The target is the HipA N-terminal subdomain 1 domain-containing protein from bacteria.

Target sequence: MRKAAIYYKDFLAGILTETDDGDYTFQYDENFIAEHPKESISLTMPVQSKAYTEKRLFPFFEGLIPEGWLLDIASKNWKINPNDRMGLLLACCQNCIGAVSVQPIPNEDV

Starting minibinder sequence: SMSVEEIMDLVYDLNEKLESGNFVLKDVAKEMAQILEAMVPYMDDEGTAQTLRDIKSKVENGELSVEELKKHARDLMKLANLIQLAEEKARNN

Computed backbone of the complex, before any changes:
């Protein structure tokens, strides 16, 4: 299980989770829902109280993952599996210039 | 010899200039080339080092549009994050 805190303009927007079965959930934060109900992280993921659930990484987050020469460097220089989309997101997107940033949540179970 | 922290500061400043639209093209190209050269020593694979040098050459020769410079500047922030994580792991071992 891997998790990330998703920030929108420095506000905690929600939690992205990759489960052990390889499913993905995104849960908006209750305070964010109350204070920023019209400021979704993506037009495809409106603010709501119910978690989003998908069998693969949500397209919005896929769009943050490097491609081309940067993906090649990540895989060749640091041996990151290019098919590990969650791993790439966690490694590359912590200090993004855009409105959304991805902060890994350490796994305390190991 | 440039530290990861200095690289990240330069990359952040470069992105801010490009996003604001308040820049001189020659100056941002020079800054990007400086960042790319500073990142080369952090590459353990010669192929990846050469990739950075090829991008640097295109930047110096004026071969990239403003939109391509913006895309590369965002990608350089992601590369700086990768370098920082790798350096942190090396210090913890």
């Amino acid at each position: 299980m891997r998790k990330a805190a998703i920030y929108y303009k420095d506000f905690l927007a929600g939690i992205l989770t990759e489960t052990d079965d390889g499913d993905y959930t995104f849960q908006y934060d209750e305070n964010f829902i109350a204070e920023h109900p019209k400021e979704s992280i993506s037009l495809t993921m409106p603010v709501q109280s119910k978690a989003y659930t998908e069998k693969r990484l949500f397209p919005f987050f896929e769009g943050l993952i490097p491609e081309g020469w940067l993906l090649d460097i990540a895989s060749k220089n640091w041996k990151i599996n290019p098919n590990d989309r969650m791993g790439l997101l966690l490694a590359c997107c912590q200090n993004c210039i855009g409105a959304v940033s991805v902060q890994p949540i350490p796994n305390e179970d190991v | 010899s440039m530290s990861v922290e200095e690289i990240m500061d330069l990359v952040y400043d470069l992105n801010e200039k490009l996003e604001s639209g308040n820049f001189v093209l020659k100056d941002v190209a020079k800054e990007m080339a400086q960042i790319l050269e500073a990142m080369v020593p952090y590459m353990d694979d010669e192929g990846t080092a050469q990739t950075l040098r090829d991008i640097k050459s295109k930047v110096e020769n004026g071969e990239l549009s403003v939109e391509e410079l913006k895309k590369h500047a965002r990608d350089l922030m992601k590369l700086a994050n990768l370098i920082q994580l790798a350096e942190e792991k090396a210090r913890n071992n």

All structures and binding outcomes here are computed predictions, not measurements.

The first mutant changes the binder's threonine 48 to serine and leucine 82 to methionine. Thr48, in helix 3, touches target Ile73 and hydrogen-bonds to Asn77, while Leu82, in helix 4, sits against target Trp78, Ala91 and Cys92. With these substitutions, the binder is predicted to bind more strongly, and it becomes the parent. Ser48 keeps only Ile73, but Met82 extends leucine's contacts to target Leu70 and Ala74. Better filling of this hydrophobic pocket is a plausible reason, although neither change is tested alone.

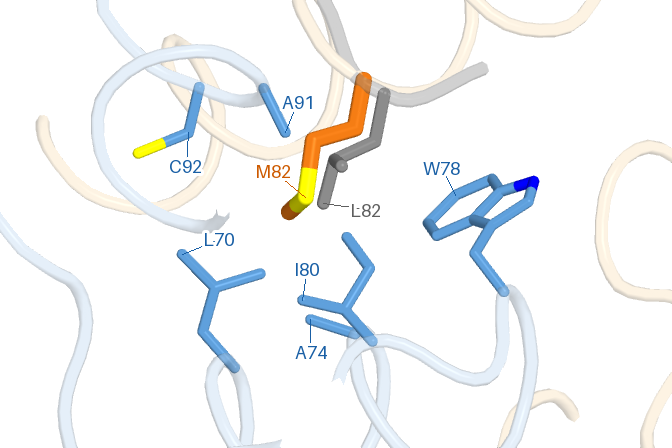
Leucine 82 to methionine, with the old side chain gray, the new one orange, and target Leu70, Ala74, Trp78, Ile80, Ala91 and Cys92 blue. Only one of the repeated predictions is pictured each time, with dashes for its possible hydrogen bonds; a bond that most other predictions lack is treated as absent in the text.

Next come threonine 51 to tyrosine in helix 3 and aspartate 75 to valine in helix 4. Both original residues lie against target Trp69, and Asp75 also meets Leu70. Carrying this pair, the binder is expected to be much weaker than the parent. The new side chains keep the same partners, but binder His72 loses its hydrogen bond to Trp69, and binder Leu52 moves from target Ile73 to Trp69. The fit around that tryptophan may be disturbed.

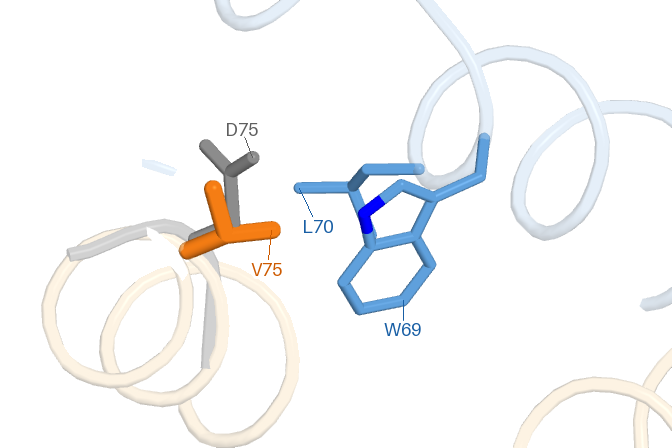
Aspartate 75 to valine, beside target Trp69 and Leu70.

Another mutant takes aspartate 75 to glutamate and lysine 78 to phenylalanine. Asp75 rests on target Trp69 and Leu70; Lys78, a turn along, touches target Pro66, Leu70 and Cys92 and hydrogen-bonds to the Leu64 backbone. Here the prediction is far looser binding. Glu75 takes over from binder His72 in bonding to Trp69, and Phe78 adds target Cys93 but cannot bond to Leu64. Extra nonpolar contact may be poor compensation for that polar anchor.

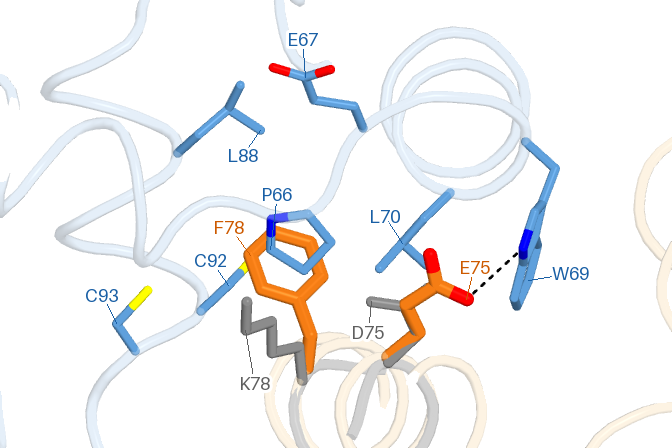
Lysine 78 to phenylalanine and aspartate 75 to glutamate, near target Pro66, Trp69, Leu70, Cys92 and Cys93.

Further along helix 4, asparagine 81 and leucine 85 both go to tyrosine. Asn81 hydrogen-bonds to the backbone of target Cys92 and Asn95, and Leu85 leans on target Ala91. So modified, the binder is predicted to bind much less strongly. Tyr81 bonds to Asn95 but loses the backbone links, and Tyr85 only grazes target Gln94. The rings are probably too bulky to lie close against this stretch.

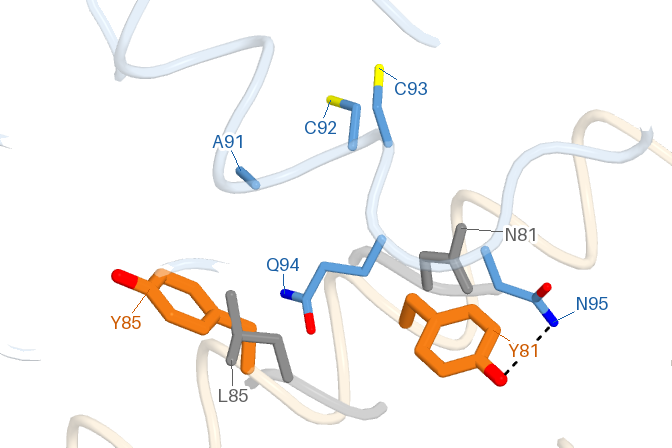
Asparagine 81 and leucine 85 to tyrosine, along target Ala91 through Asn95.

Aspartate 45 to asparagine is paired with lysine 78 to arginine. Asp45, in the loop before helix 3, touches target Lys76 and makes a backbone hydrogen bond to Asn77; Lys78 spans target Leu64, Pro66, Leu70 and Cys92. This mutant is likely a weaker binder than the parent, by prediction. Asn45 still bonds to Asn77 but leaves Lys76. Arg78 keeps the Leu64 bond, yet both it and binder Asn81 lose Cys92, suggesting that the larger guanidinium group unsettles its neighbours.

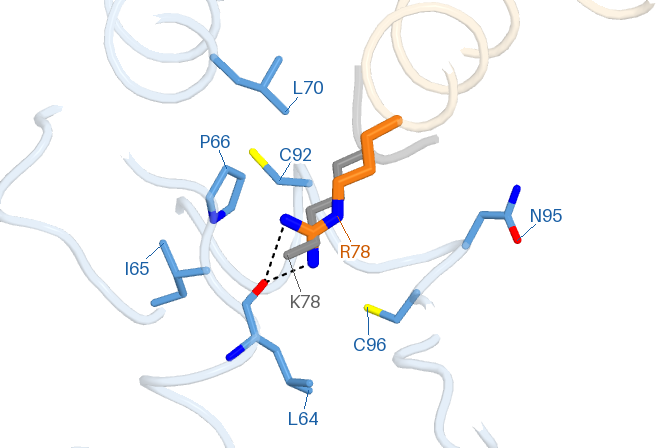
Lysine 78 to arginine, with target Leu64, Pro66, Leu70 and Cys92.

Now aspartate 45 goes to glutamate and leucine 85 to valine, replacing the residues against target Lys76 and Asn77 and against Ala91, respectively. For this pair, computed binding is looser. Glu45 preserves the loop contacts, whereas Val85 scarcely reaches Ala91 or Gln94, so the shortened hydrophobic side chain is the likelier cause.

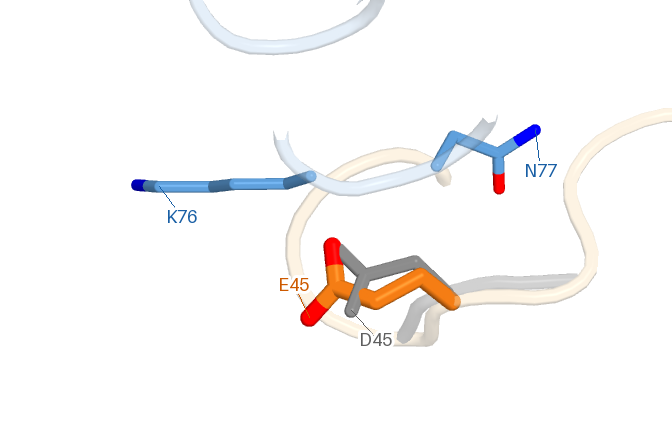
Aspartate 45 to glutamate, beside target Lys76 and Asn77.

The next substitutions are leucine 79 to lysine and methionine 82 to arginine. Leu79 contacts target Leu70 and Trp78, beside the pocket that Met82 occupies. With both made, the binder is expected to bind far less strongly. It shifts on the target: Lys79 trades Trp78 for Trp69, and Arg82 abandons the pocket contacts for a hydrogen bond to the Cys92 backbone. This nonpolar surface presumably cannot repay the cost of burying charge.

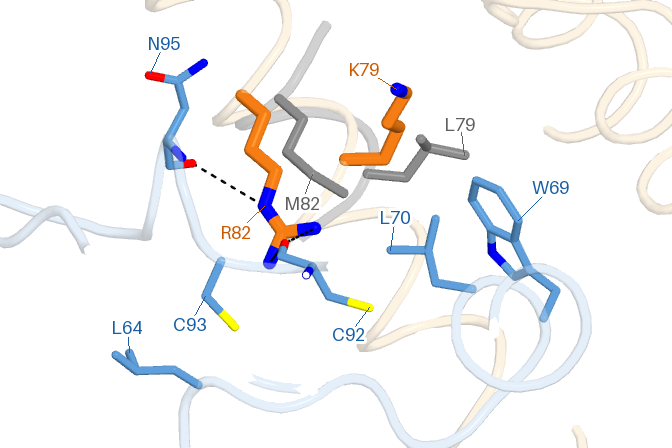
Methionine 82 to arginine and leucine 79 to lysine, with the old binder laid onto the new pose near target Trp69, Leu70 and Cys92.

Aspartate 45 to leucine comes alone, removing the charge next to target Lys76 and Asn77. Carrying it, the binder is predicted to be about as strong as the parent, which is retained. Leu45 keeps the same contacts, including the backbone hydrogen bond. The carboxylate seems dispensable, which casts more suspicion on the substitutions that accompanied the earlier changes here.

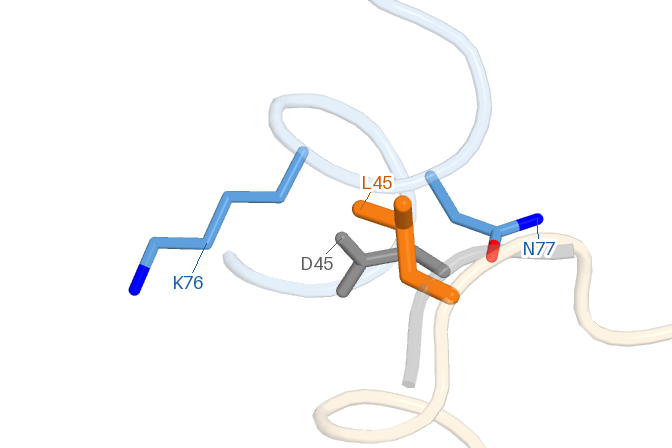
Aspartate 45 to leucine, beside target Lys76 and Asn77.

Serine 48 to glutamine lengthens a side chain that touches target Ile73. In this case, modelled binding is much looser. Gln48 still meets Ile73, but binder Asp45 loses both its contact with target Lys76 and its backbone bond to Asn77. There is probably too little room for glutamine without displacing the adjoining loop.

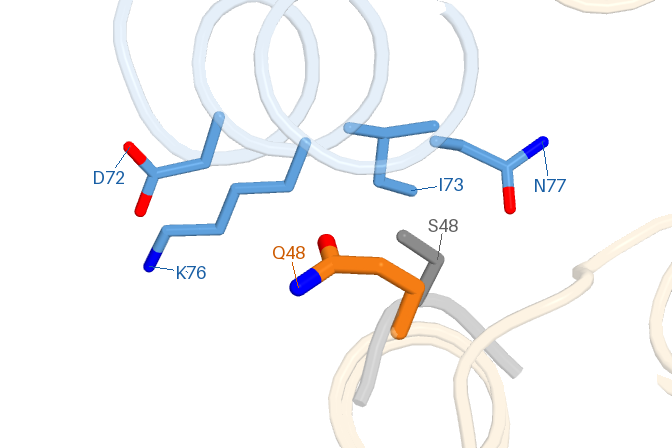
Serine 48 to glutamine, among target Asp72, Ile73, Lys76 and Asn77.

Asparagine 81 to aspartate is combined with methionine 82 back to leucine. Asn81 holds the target backbone at Cys92 and Asn95, while Met82 reaches across the pocket to Leu70 and Ala74. Given these changes, the binder is predicted to bind less strongly. Asp81 bonds to target Gln94 and Asn95 but no longer to Cys92, and Leu82 falls short of Leu70 and Ala74. Either loss could be responsible.

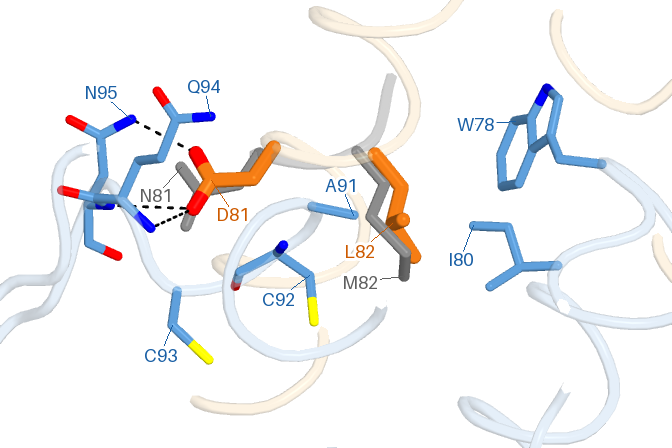
Asparagine 81 to aspartate and methionine 82 to leucine, with target Trp78, Ile80 and Ala91 through Asn95.

In helix 1, methionine 8 to lysine replaces a residue lying against target Asn95. With lysine there, the binder is expected to be weaker than the parent. Lys8 hardly reaches Asn95, binder Met77 loses contact with it, and binder Asn81 loses its bond to the Asn95 backbone. Methionine may help seat this target loop.

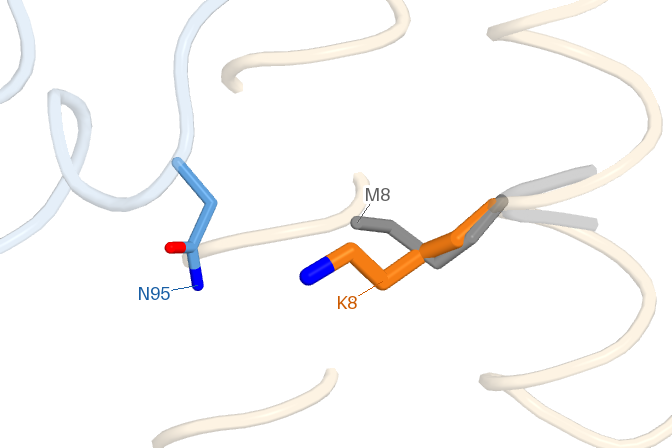
Methionine 8 to lysine, near target Asn95.

Then come tyrosine 12 to phenylalanine and methionine 43 to histidine. Tyr12, in helix 1, only brushes target Ile97, and the loop residue Met43 touches target Trp78. The prediction is tighter binding, and this mutant becomes the parent. Phe12 settles against target Asn95 and Ile97, His43 meets Asn77, and binder Ser48 and Thr51 gain Asn77 and Ile73, respectively. Both edges of the interface may fit more closely, though the credit cannot be divided.

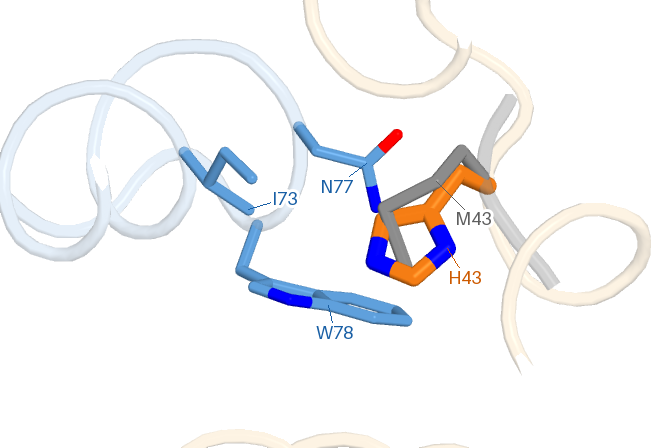
Methionine 43 to histidine, with target Ile73, Asn77 and Trp78.

Leucine 79 to phenylalanine enlarges a residue that, in this parent, touches target Leu70. With the ring introduced, the binder is predicted to bind much less strongly. Phe79 adds target Ile73 and Trp78, but binder Asp45, Ser48 and Asp75 lose target Lys76, Asn77 and Trp69, respectively. The ring may act as a wedge, gaining contacts at its neighbours' expense.

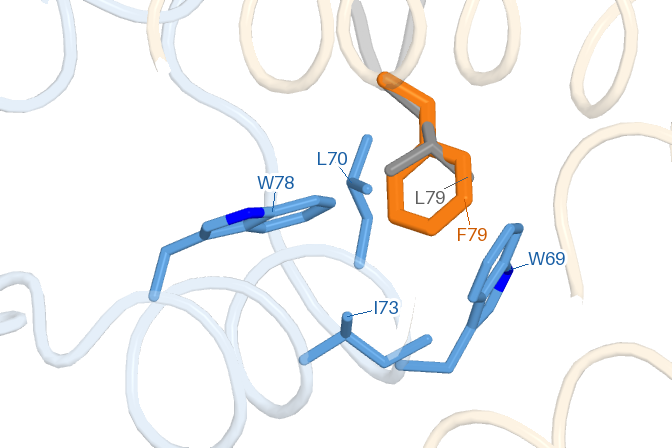
Leucine 79 to phenylalanine, among target Trp69, Leu70, Ile73 and Trp78.

Phenylalanine 12 to leucine is paired with isoleucine 55 to tyrosine. Phe12 covers target Asn95 and Ile97, and Ile55, in helix 3, flanks target Trp69. Carrying both, the binder is computed to be weaker than the parent. Leu12 makes only glancing contact with Ile97. Tyr55 stays on Trp69, but binder His72 loses its hydrogen bond to that residue and Asp75 its contact. Lost coverage at one site and crowding at the other could both contribute.

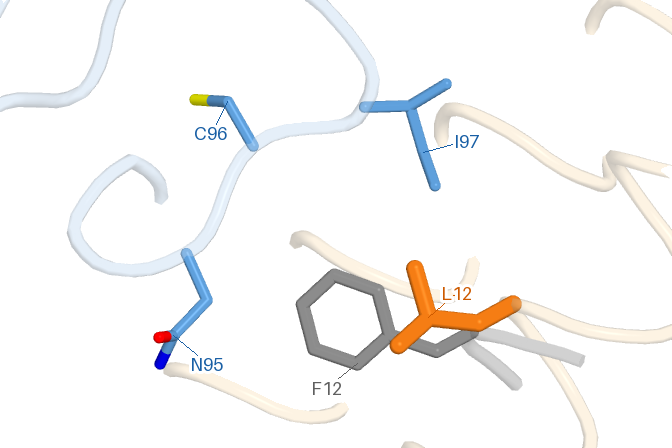
Phenylalanine 12 to leucine, beside target Asn95, Cys96 and Ile97.

Methionine 82 to phenylalanine returns to the pocket lined by target Leu70, Ala74, Trp78, Ala91 and Cys92. For this substitution, predicted binding is tighter, and the mutant becomes the parent. Phe82 retains all those partners and adds target Pro66 and Ile80. As the only change, it earns the credit, probably because a broad, rigid ring fills the pocket more completely than a flexible chain.

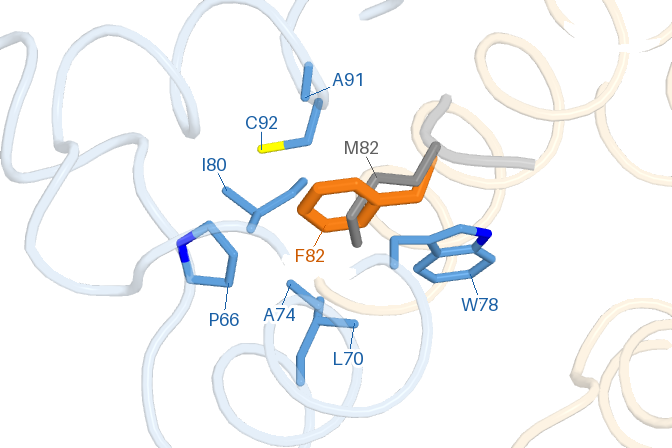
Methionine 82 to phenylalanine, among target Pro66, Leu70, Ala74, Trp78, Ile80, Ala91 and Cys92.

Alanine 29 to glutamine comes with histidine 43 back to methionine. Ala29, in helix 2, makes no consistent target contact, while His43 now touches target Asn77 and Trp78. Altered this way, the binder is expected to bind far less strongly. Gln29 also stays off the target, Met43 keeps only Trp78, and binder Lys78 exchanges target Leu70 for Pro66. This hints that histidine is useful, but the contacts do not explain so large a drop.

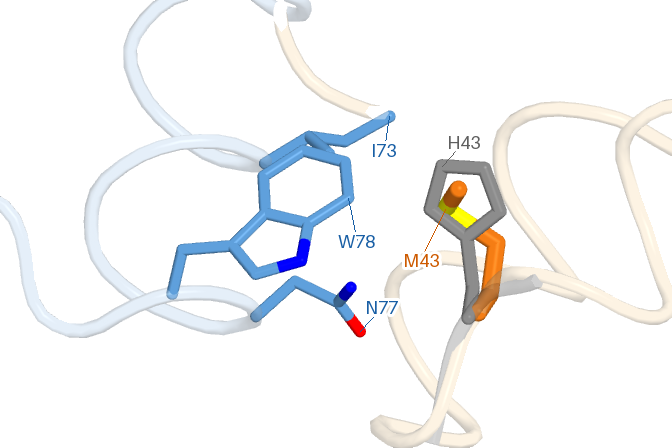
Histidine 43 to methionine, with target Ile73, Asn77 and Trp78.

Another mutant changes asparagine 15 and phenylalanine 82 to valine. Asn15, in helix 1, touches target Ile97, and Phe82 fills the pocket. With these valines, the binder is predicted to be weaker than the parent. Val15 keeps Ile97, whereas Val82 loses target Pro66, Leu70 and Ala74, making an underfilled pocket the likelier explanation.

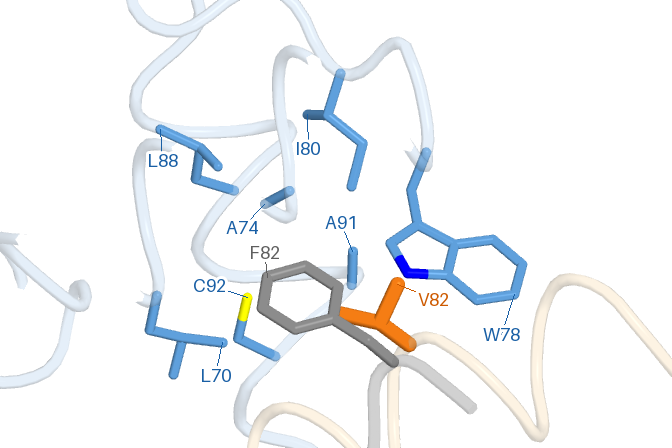
Phenylalanine 82 to valine, with target Leu70, Ala74, Trp78, Ile80, Ala91 and Cys92.

Isoleucine 55 to phenylalanine and phenylalanine 82 to leucine alter a neighbour of target Trp69 and the pocket residue together. Here computed binding is far looser. Phe55 still touches Trp69, but binder Leu52 no longer does, and Leu82 gives up target Pro66, Leu70 and Ile80. Since the mutant with the even smaller Val82 suffers less, the ring at 55 may add a penalty of its own.

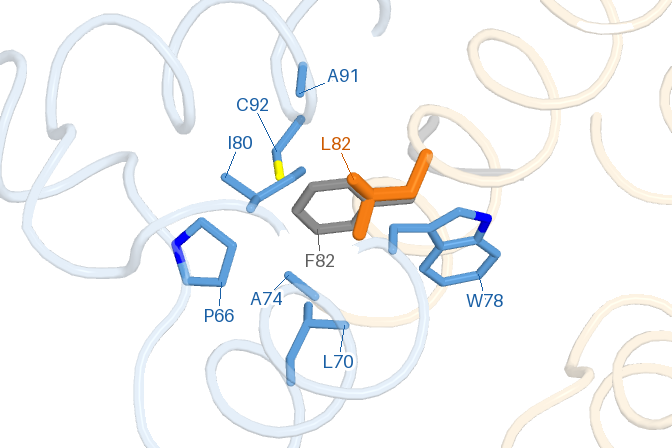
Phenylalanine 82 to leucine, with target Pro66, Leu70, Ala74, Trp78, Ile80, Ala91 and Cys92.

The best design carries tyrosine 12 to phenylalanine, methionine 43 to histidine, threonine 48 to serine and leucine 82 to phenylalanine, the last by way of methionine. It is predicted to bind far more strongly than the starting binder, with a confidently modelled interface.

Final sequence: SMSVEEIMDLVFDLNEKLESGNFVLKDVAKEMAQILEAMVPYHDDEGSAQTLRDIKSKVENGELSVEELKKHARDLMKLANFIQLAEEKARNN

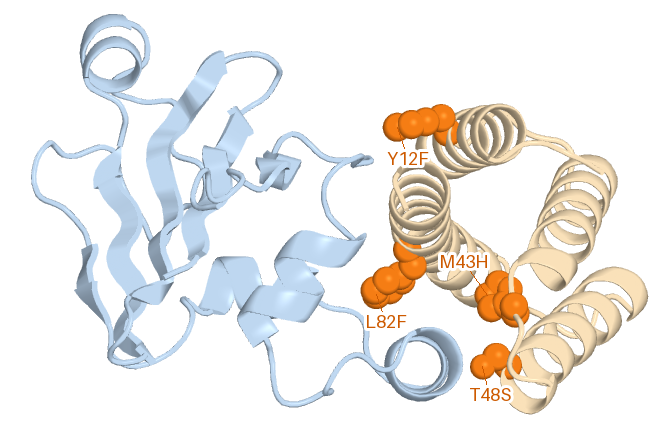
The final complex, with the target pale blue, the binder pale orange and the side chains that differ from the start as orange spheres.

The predictions favor a binder whose helix 4 places a large hydrophobic residue at 82, phenylalanine being the best tried, in the pocket between target Leu70, Trp78 and Cys92. Around it they favor leucines at binder positions 79 and 85, with Lys78 and Asn81 hydrogen-bonding to the target backbone. Target Trp69 appears best served by the binder's existing Thr51, Ile55, His72 and Asp75. At the edges, the preferred binder has a small residue at 48, His43 beside target Asn77, and Met8 and Phe12 against the target's Asn95 loop, while position 45 tolerates leucine with its backbone bond intact. Several of these preferences rest on paired substitutions and are correspondingly less certain.

The predictions disfavor glutamine at binder position 48, phenylalanine at 79 and lysine at 8, each tested alone. The paired mutants also argue against positive charge at 79 and 82, a smaller side chain at 82 or 85, and aromatic rings at 51, 55, 78, 81 or 85.